# Side-chain substitutions in a minibinder against a phage tail assembly protein

The target is a phage tail assembly protein, or possibly one domain of it.

Target sequence: MSAKIYDISMYITNELPKVVITNDLIVTVNNRKSAVLNVQAMLTEVEKKSNAGELSEEDTSEIAIMEKALKILVGGKSADAINELDLPLPEYKKVYETIMAAATGEDPESLKETP

Starting minibinder, 79 residues: NSPYSVEGFNMRIERIRFNNFLVELEKAKQEFLRGEISFEELRRKAFRLKSSYSKGEFFKEEYDKAVEEILERALREAQ

Computed backbone of the complex, before any changes:
């Protein structure tokens, strides 16, 4: 007597996606469940403190939040490398959105900005 | 909107910006209540704050309602 085996091993690669930012900067995106949950937890903490009036605009700016999310998803070394590029703001936002799409399993081309 | 989507993350970020806007509105109301600015100056500042903060896709109606509510509350509290 044996239990039914559901074998999905052929679908499990345990590979992380990569994002090519420049010819010399390729980052691996940690889209593991724990990393994605850590980004959600960070946003929850920022929302709680913002609702309580406990944070400055510097701590809650969109750029500050994006930098925190990138650090979680690509690691401190890669996040620092991105910051060192000192990209124009629209290009920095494109990098962020592409990394977020890789983290969520979404196609970056399906993400349309509404001006 | 899934909380695990790019759109979900973007909405959360815009919500934080809206909360910052509410803090600035409250500060402006307190300036009026302390007599540092007139009601008309408060009204202009509230609309300027809305224009400056309401840049994204989300919360447009909430921005409008917040300005209306802060101005109504300011007049009530000044009585």
């Amino acid at each position: 007597m044996s239990a039914k085996i559901y074998d999905i091993s052929m679908y499990i690669t345990n590979e992380l996606p990569k994002v090519v930012i420049t010819n010399d900067l390729i980052v691996t995106v940690n889209n593991r469940k724990s990393a994605v949950l850590n980004v959600q937890a960070m946003l929850t903490e920022v929302e709680k403190k913002s609702n309580a009036g406990e944070l400055s605009e510097e701590d809650t700016s969109e750029i500050a939040i994006m930098e925190k999310a990138l650090k979680i998803l690509v690691g401190g070394k890669s996040a620092d490398a991105i910051n060192e590029l000192d990209l124009p703001l629209p290009e920095y936002k494109k990098v962020y959105e592409t990394i977020m799409a890789a983290a969520t399993g979404e196609d970056p081309e399906s993400l349309k900005e509404t001006p | 909107n899934s909380p695990y989507s790019v759109e979900g993350f973007n909405m959360r970020i815009e919500r934080i910006r809206f909360n910052n806007f509410l803090v600035e509105l409250e500060k402006a109301k307190q300036e009026f209540l302390r007599g540092e600015i007139s009601f008309e100056e408060l009204r202009r500042k509230a609309f300027r704050l809305k224009s400056s903060y309401s840049k994204g896709e989300f919360f447009k109606e909430e921005y409008d309602k917040a300005v209306e509510e802060i101005l109504e509350r300011a007049l009530r509290e000044a009585q």

The site is largely helical. It offers nonpolar side chains (target V36, L37, V39, L43, V46, I65 and M100), polar ones (Q40, T44, S50, N51 and T60) and the acidic E47, E57 and E62. The starting binder meets it with an N-terminal loop and its first helix.

All structures and binding outcomes here are computed predictions, not measurements. Each mutant is built from and compared with the reference, the best design so far.

## 1. Y4L and V6A

If Y4L and V6A are made, binding is likely to be poorer. In the reference, binder Y4 lies against target V36, L37 and Q40, while V6, early in the first helix, nestles among target M100, A101, E106 and L111. The mutant cannot be placed reliably on the target. Both side chains shrink, which may weaken nonpolar packing, but their effects cannot be separated.

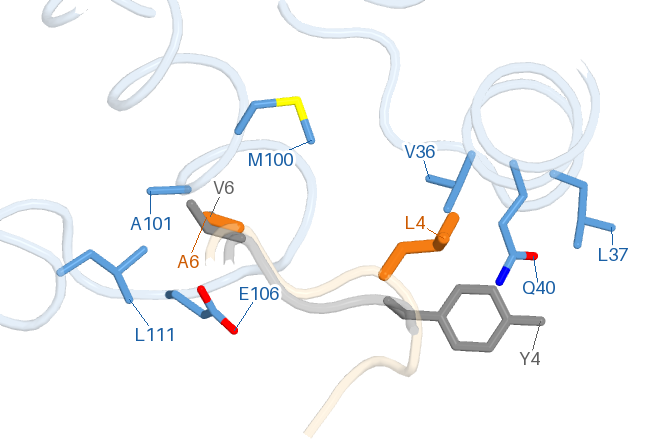
Y4L and V6A near target V36, L37, Q40, M100, A101, E106 and L111, with old side chains gray, new ones orange and target residues blue. Only one of the repeated predictions is pictured each time, with dashes for its possible hydrogen bonds; only those that persist from model to model count as bonds in the text.

## 2. V6G and R17N

The predicted outcome of V6G with R17N is a loss of binding. Glycine removes the side chain that meets target M100, A101 and L111, and it tends to destabilize helices. Asparagine cannot reproduce the salt bridge from binder R17 to target E62. No dependable binding geometry emerges, and either substitution could be responsible.

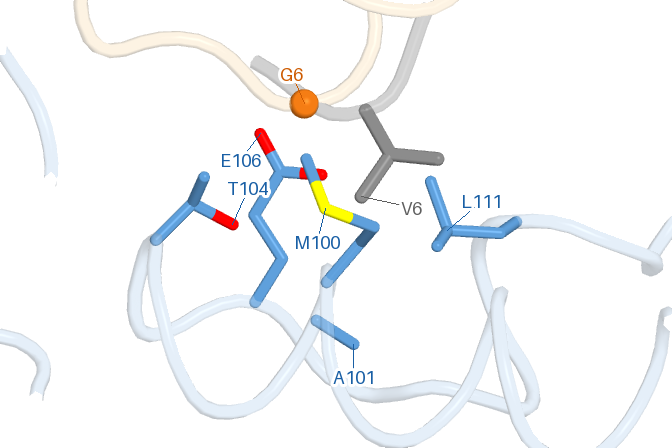
V6G beside target M100, A101, T104, E106 and L111.

## 3. P3R and E57P

Against the reference, the expected binding outcome for P3R with E57P is a wash. Binder position 3 keeps its hydrogen bond to target Q40, probably because that bond uses the backbone. Binder E57, in a loop, only grazes target T114, and proline makes no lasting contact. The starting design remains the reference.

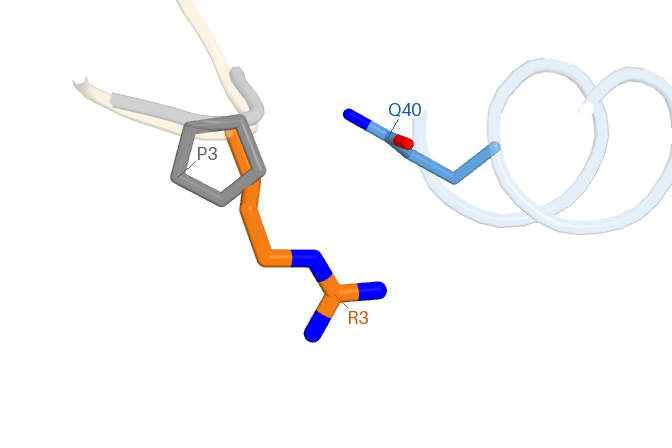
P3R beside target Q40.

## 4. P3S and I16K

P3S with I16K is best read as a downgrade to predicted binding. Binder I16, in the first helix, sits against target V46, E47, T60 and I65, and the mutant's placement is uncertain. Since position 3 bonds through its backbone, a charged lysine in the partly nonpolar surroundings of position 16 is the likelier cause, although it is not tested alone.

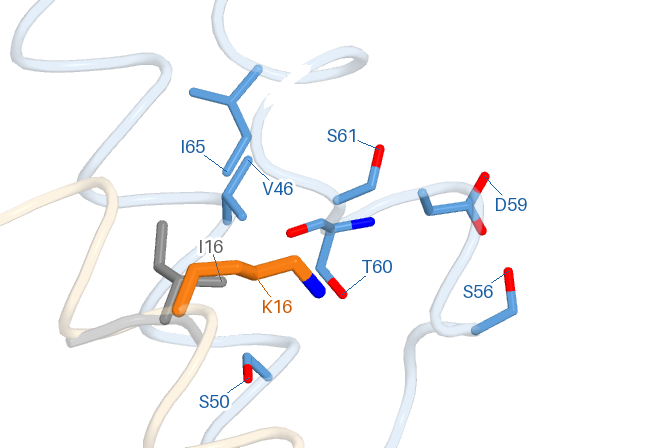
I16K, laid onto the earlier design's pose, near target V46, S50, T60 and I65.

## 5. R17A

Benchmarked against the reference, R17A ranks about equally for predicted binding. Alanine gives up the salt bridge to target E62 and only brushes T60 and E62. Meanwhile, binder N10 gains a hydrogen bond to target Y96, and binder I13 reaches target L43. The salt bridge appears dispensable here, which points toward V6G in mutant 2 without proving it responsible. The reference is unchanged.

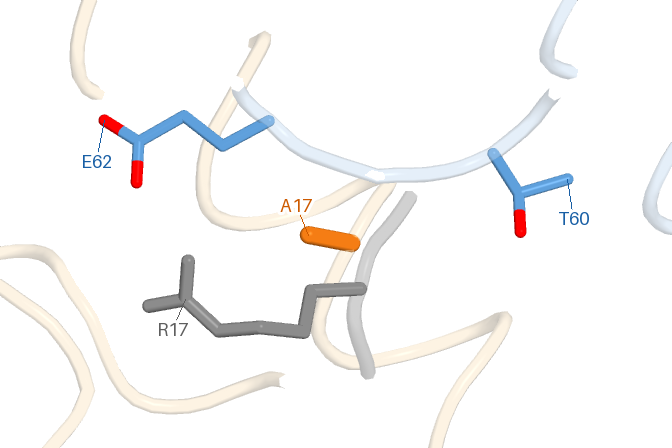
R17A near target T60 and E62.

## 6. K55N

Per the model, binding after K55N moves sharply upward. Neither lysine nor asparagine at this binder loop position holds a steady target contact, so direct interactions do not explain the gain. Elsewhere, binder F9 picks up target V36 and binder N20 picks up target L55, while binder I16 and N20 lose target T60. An effect on loop conformation is possible. This mutant becomes the reference.

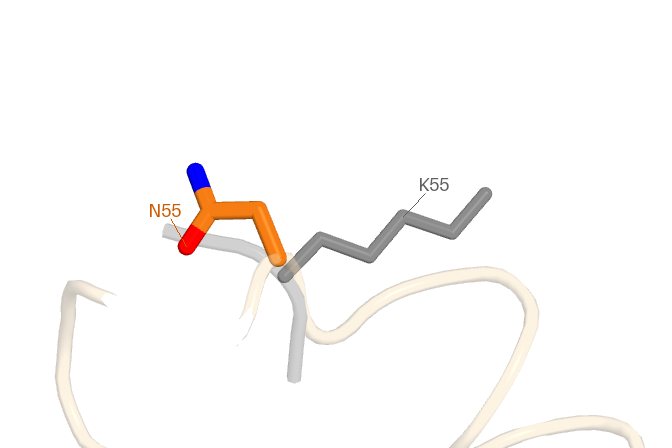
K55N, with no target residue close enough to be drawn.

## 7. P3V and I16L

With P3V and I16L, binding is likely to be far poorer. Binder V3 preserves the backbone bond to target Q40, but L16 touches only target E47, whereas I16 also reaches V46 and I65. Binder F9 loses target V36 and T104 as well. Leucine matches isoleucine in size but branches differently, so shape may matter at position 16, though P3V could contribute.

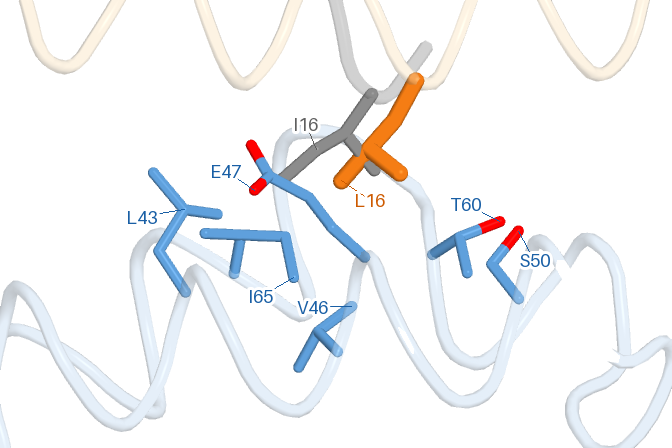
I16L among target L43, V46, E47, S50, T60 and I65.

## 8. R12Q

The computed outcome of R12Q is a loss of binding. From the first helix, binder R12 hydrogen-bonds to target T44 and to both the side chain and backbone of Q40, rests on L43 and forms a salt bridge with E47. Glutamine keeps L43 and hydrogen-bonds to T44 and E47, but loses Q40 and the charge pairing. Arginine's reach and charge both seem useful here.

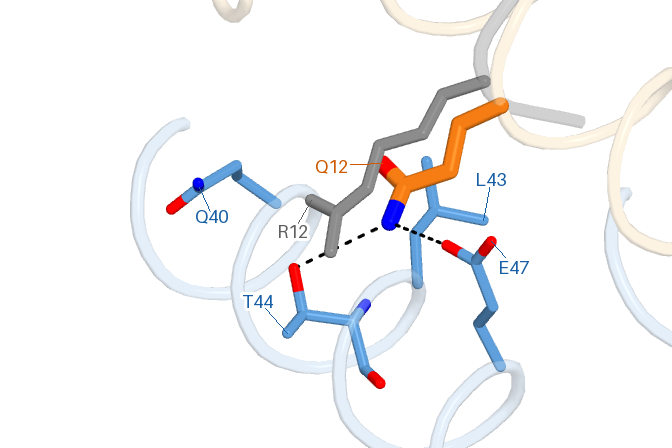
R12Q among target Q40, L43, T44 and E47.

## 9. F9N and R12M

Relative to the reference, the predicted result of F9N with R12M is a large loss of binding. Binder F9 occupies a mostly hydrophobic patch formed by target V36, V39, Q40, L43, M100 and T104, which a small, polar asparagine is ill suited to fill. Methionine cannot supply the polar network of binder R12. The mutant has no reliable docked arrangement, and both changes plausibly contribute.

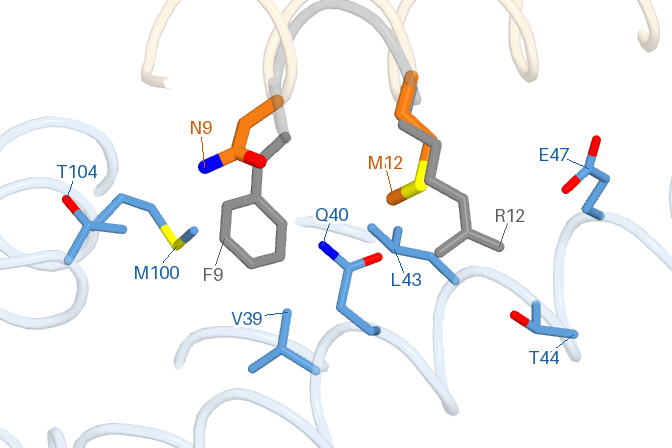
F9N and R12M, laid onto the earlier design's pose, near target V39, Q40, L43, T44, E47, M100 and T104.

## 10. Y4F

Y4F amounts to a major downgrade to expected binding. Removing the hydroxyl leaves the binder's ring against target L37 and Q40 and even adds V36, so local packing does not explain the result. Farther along, binder R12 loses a hydrogen bond to target Q40 and binder R17 loses its salt bridge to target E62, which may reflect a shift of the helix.

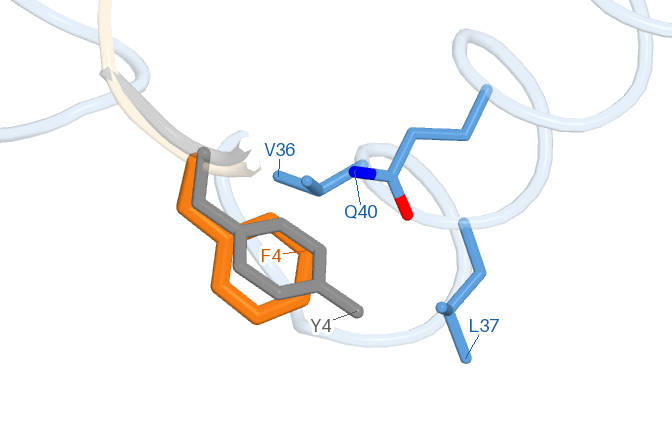
Y4F beside target V36, L37 and Q40.

## 11. R15Q

Set against the reference, R15Q ranks higher for predicted binding. Binder R15, in the first helix, forms a salt bridge with target E47, whereas glutamine has no persistent contact. Binder R12 now also packs against target T44, and binder I16 trades target V46 and I65 for L43. Because R12 already pairs with E47, a second arginine may be redundant or crowd it. R15Q is carried forward.

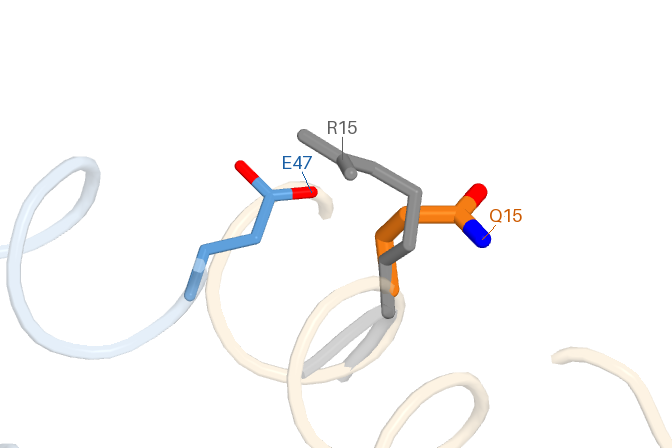
R15Q near target E47.

## 12. V23I and E24M

In the model, binding after V23I and E24M moves upward. Farther down the first helix, binder V23 only skims target S50, N51 and G53, while the larger isoleucine settles against N51. Binder M24 remains peripheral, but removes a negative charge near target E57. Binder Y53 also gains a hydrogen bond to target T60. Better packing, less repulsion or both may account for the gain, and the pair enters the reference.

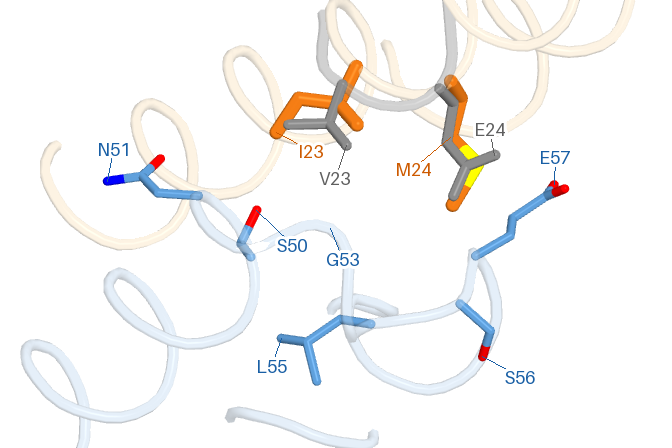
V23I and E24M near target S50, N51, G53, L55, S56 and E57.

## 13. N10Y

If N10Y is made, binding is likely to be comparable. Binder N10 has only a glancing contact with target Y96, and tyrosine is similarly loose against target E62, M66 and K93. The ring apparently finds no snug site, and the reference keeps N10.

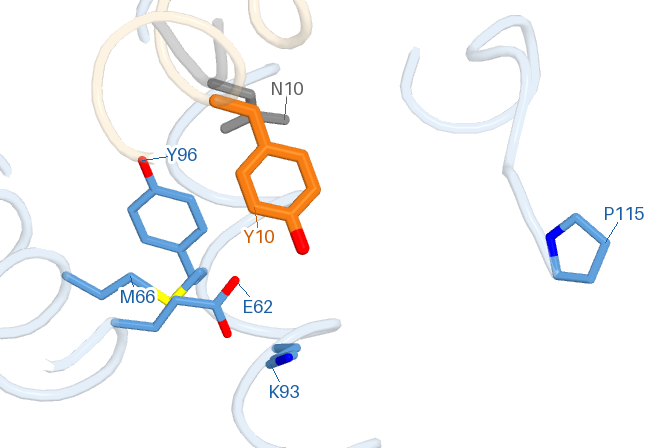
N10Y near target E62, M66, K93 and Y96.

## 14. Y53S and N55K

The expected outcome of Y53S with N55K is a large loss of binding. Binder Y53, in the second helix, lies against target E57 and hydrogen-bonds to T60, and in the current reference binder N55 hydrogen-bonds to target E62. Neither replacement keeps a steady contact. N55K reverses an earlier predicted gain, but its share of this loss is not isolated.

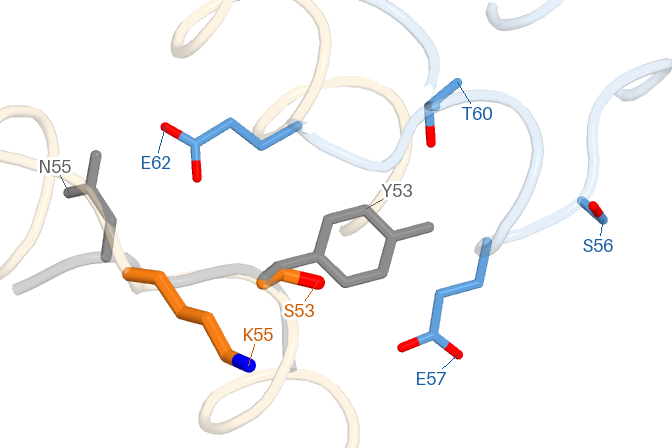
Y53S and N55K near target S56, E57, T60 and E62.

## 15. I16F

Compared with the reference, the computed binding outcome for I16F is a large loss. Binder I16 now sits against target L43 and E47, and with phenylalanine no trustworthy complex is obtained. The rigid ring is probably too bulky. Together with the lysine and leucine mutants, this suggests a position sensitive to both shape and chemistry.

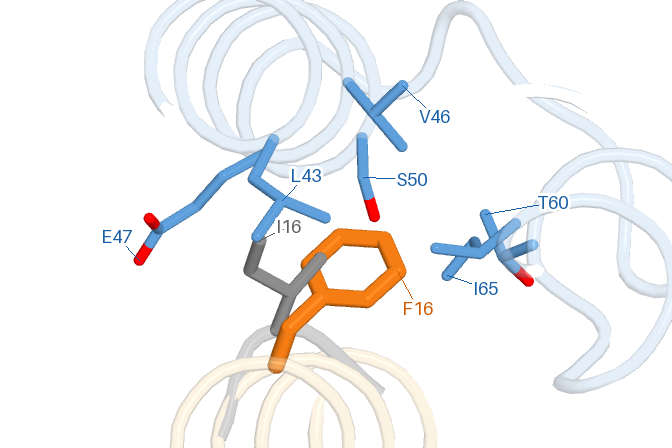
I16F among target L43, V46, E47, S50, T60 and I65.

## 16. Y53L

Y53L can be regarded as a major downgrade to predicted binding. Leucine still packs against target E57 but cannot hydrogen-bond to T60, and binder R17 loses target I65. Nonpolar bulk alone appears insufficient at binder position 53.

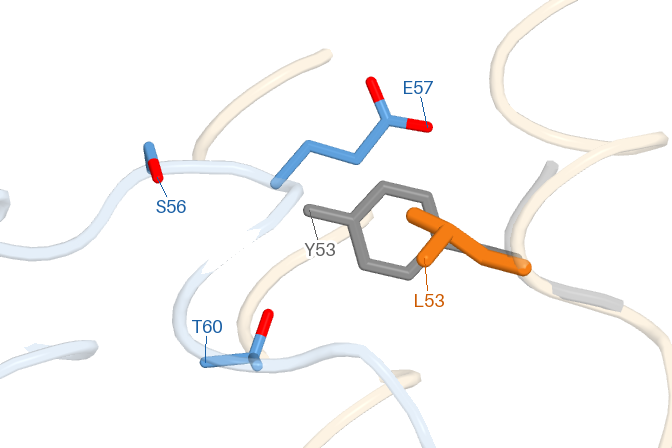
Y53L near target S56, E57 and T60.

## 17. Y53R

Benchmarked against the reference, Y53R ranks far lower for predicted binding. Arginine keeps the packing against target E57 and adds a salt bridge to it, yet the T60 hydrogen bond disappears and binder R17 again loses target I65. Serine, leucine and arginine all miss T60, suggesting that tyrosine's ring serves to hold its hydroxyl in place.

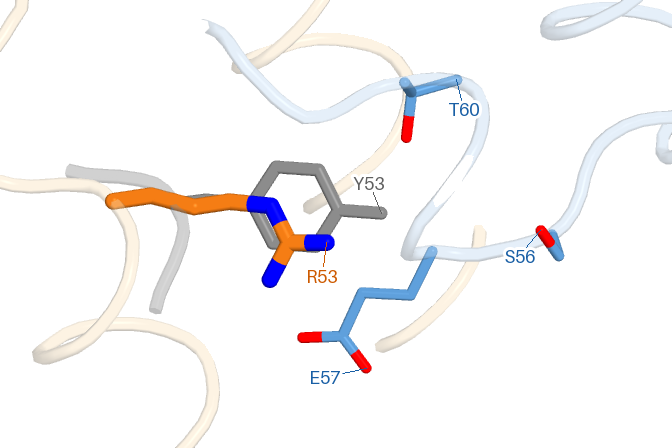
Y53R near target S56, E57 and T60.

## Final design and target preferences

The best design is mutant 12, which carries K55N, R15Q, V23I and E24M. Its interface is modelled with confidence, and its predicted binding is far better than that of the starting design.

Final sequence: NSPYSVEGFNMRIEQIRFNNFLIMLEKAKQEFLRGEISFEELRRKAFRLKSSYSNGEFFKEEYDKAVEEILERALREAQ

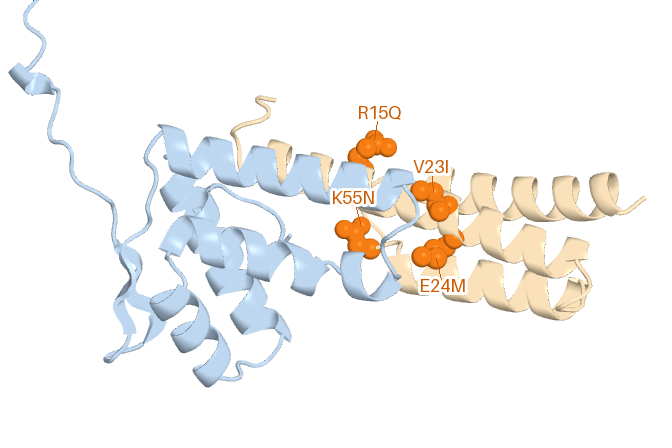
The final complex, with the target pale blue, the binder pale orange and side chains that differ from the start as orange spheres.

The predictions favor tyrosine at binder position 4 beside target V36 and L37, and isoleucine at 16 against target L43 and E47. They also support nonpolar V6 and aromatic F9 near target M100, although these binder positions are changed only in pairs. The preferred polar anchors are binder R12, spanning target Q40, T44 and E47, and binder Y53, bonded to target T60. Asparagine is favored over lysine at binder position 55, as are glutamine over arginine at 15 and the I23/M24 pair.

Binder positions 3, 10, 17 and 57 tolerate at least some change. The predictions argue against a bulky ring at 16, a shorter, neutral side chain at 12, and replacing either Y4 or Y53, even with a close analogue in the case of Y4. They also caution against choosing residues for salt bridges alone, since predicted binding rises when binder position 15 gives one up and falls when position 53 acquires one.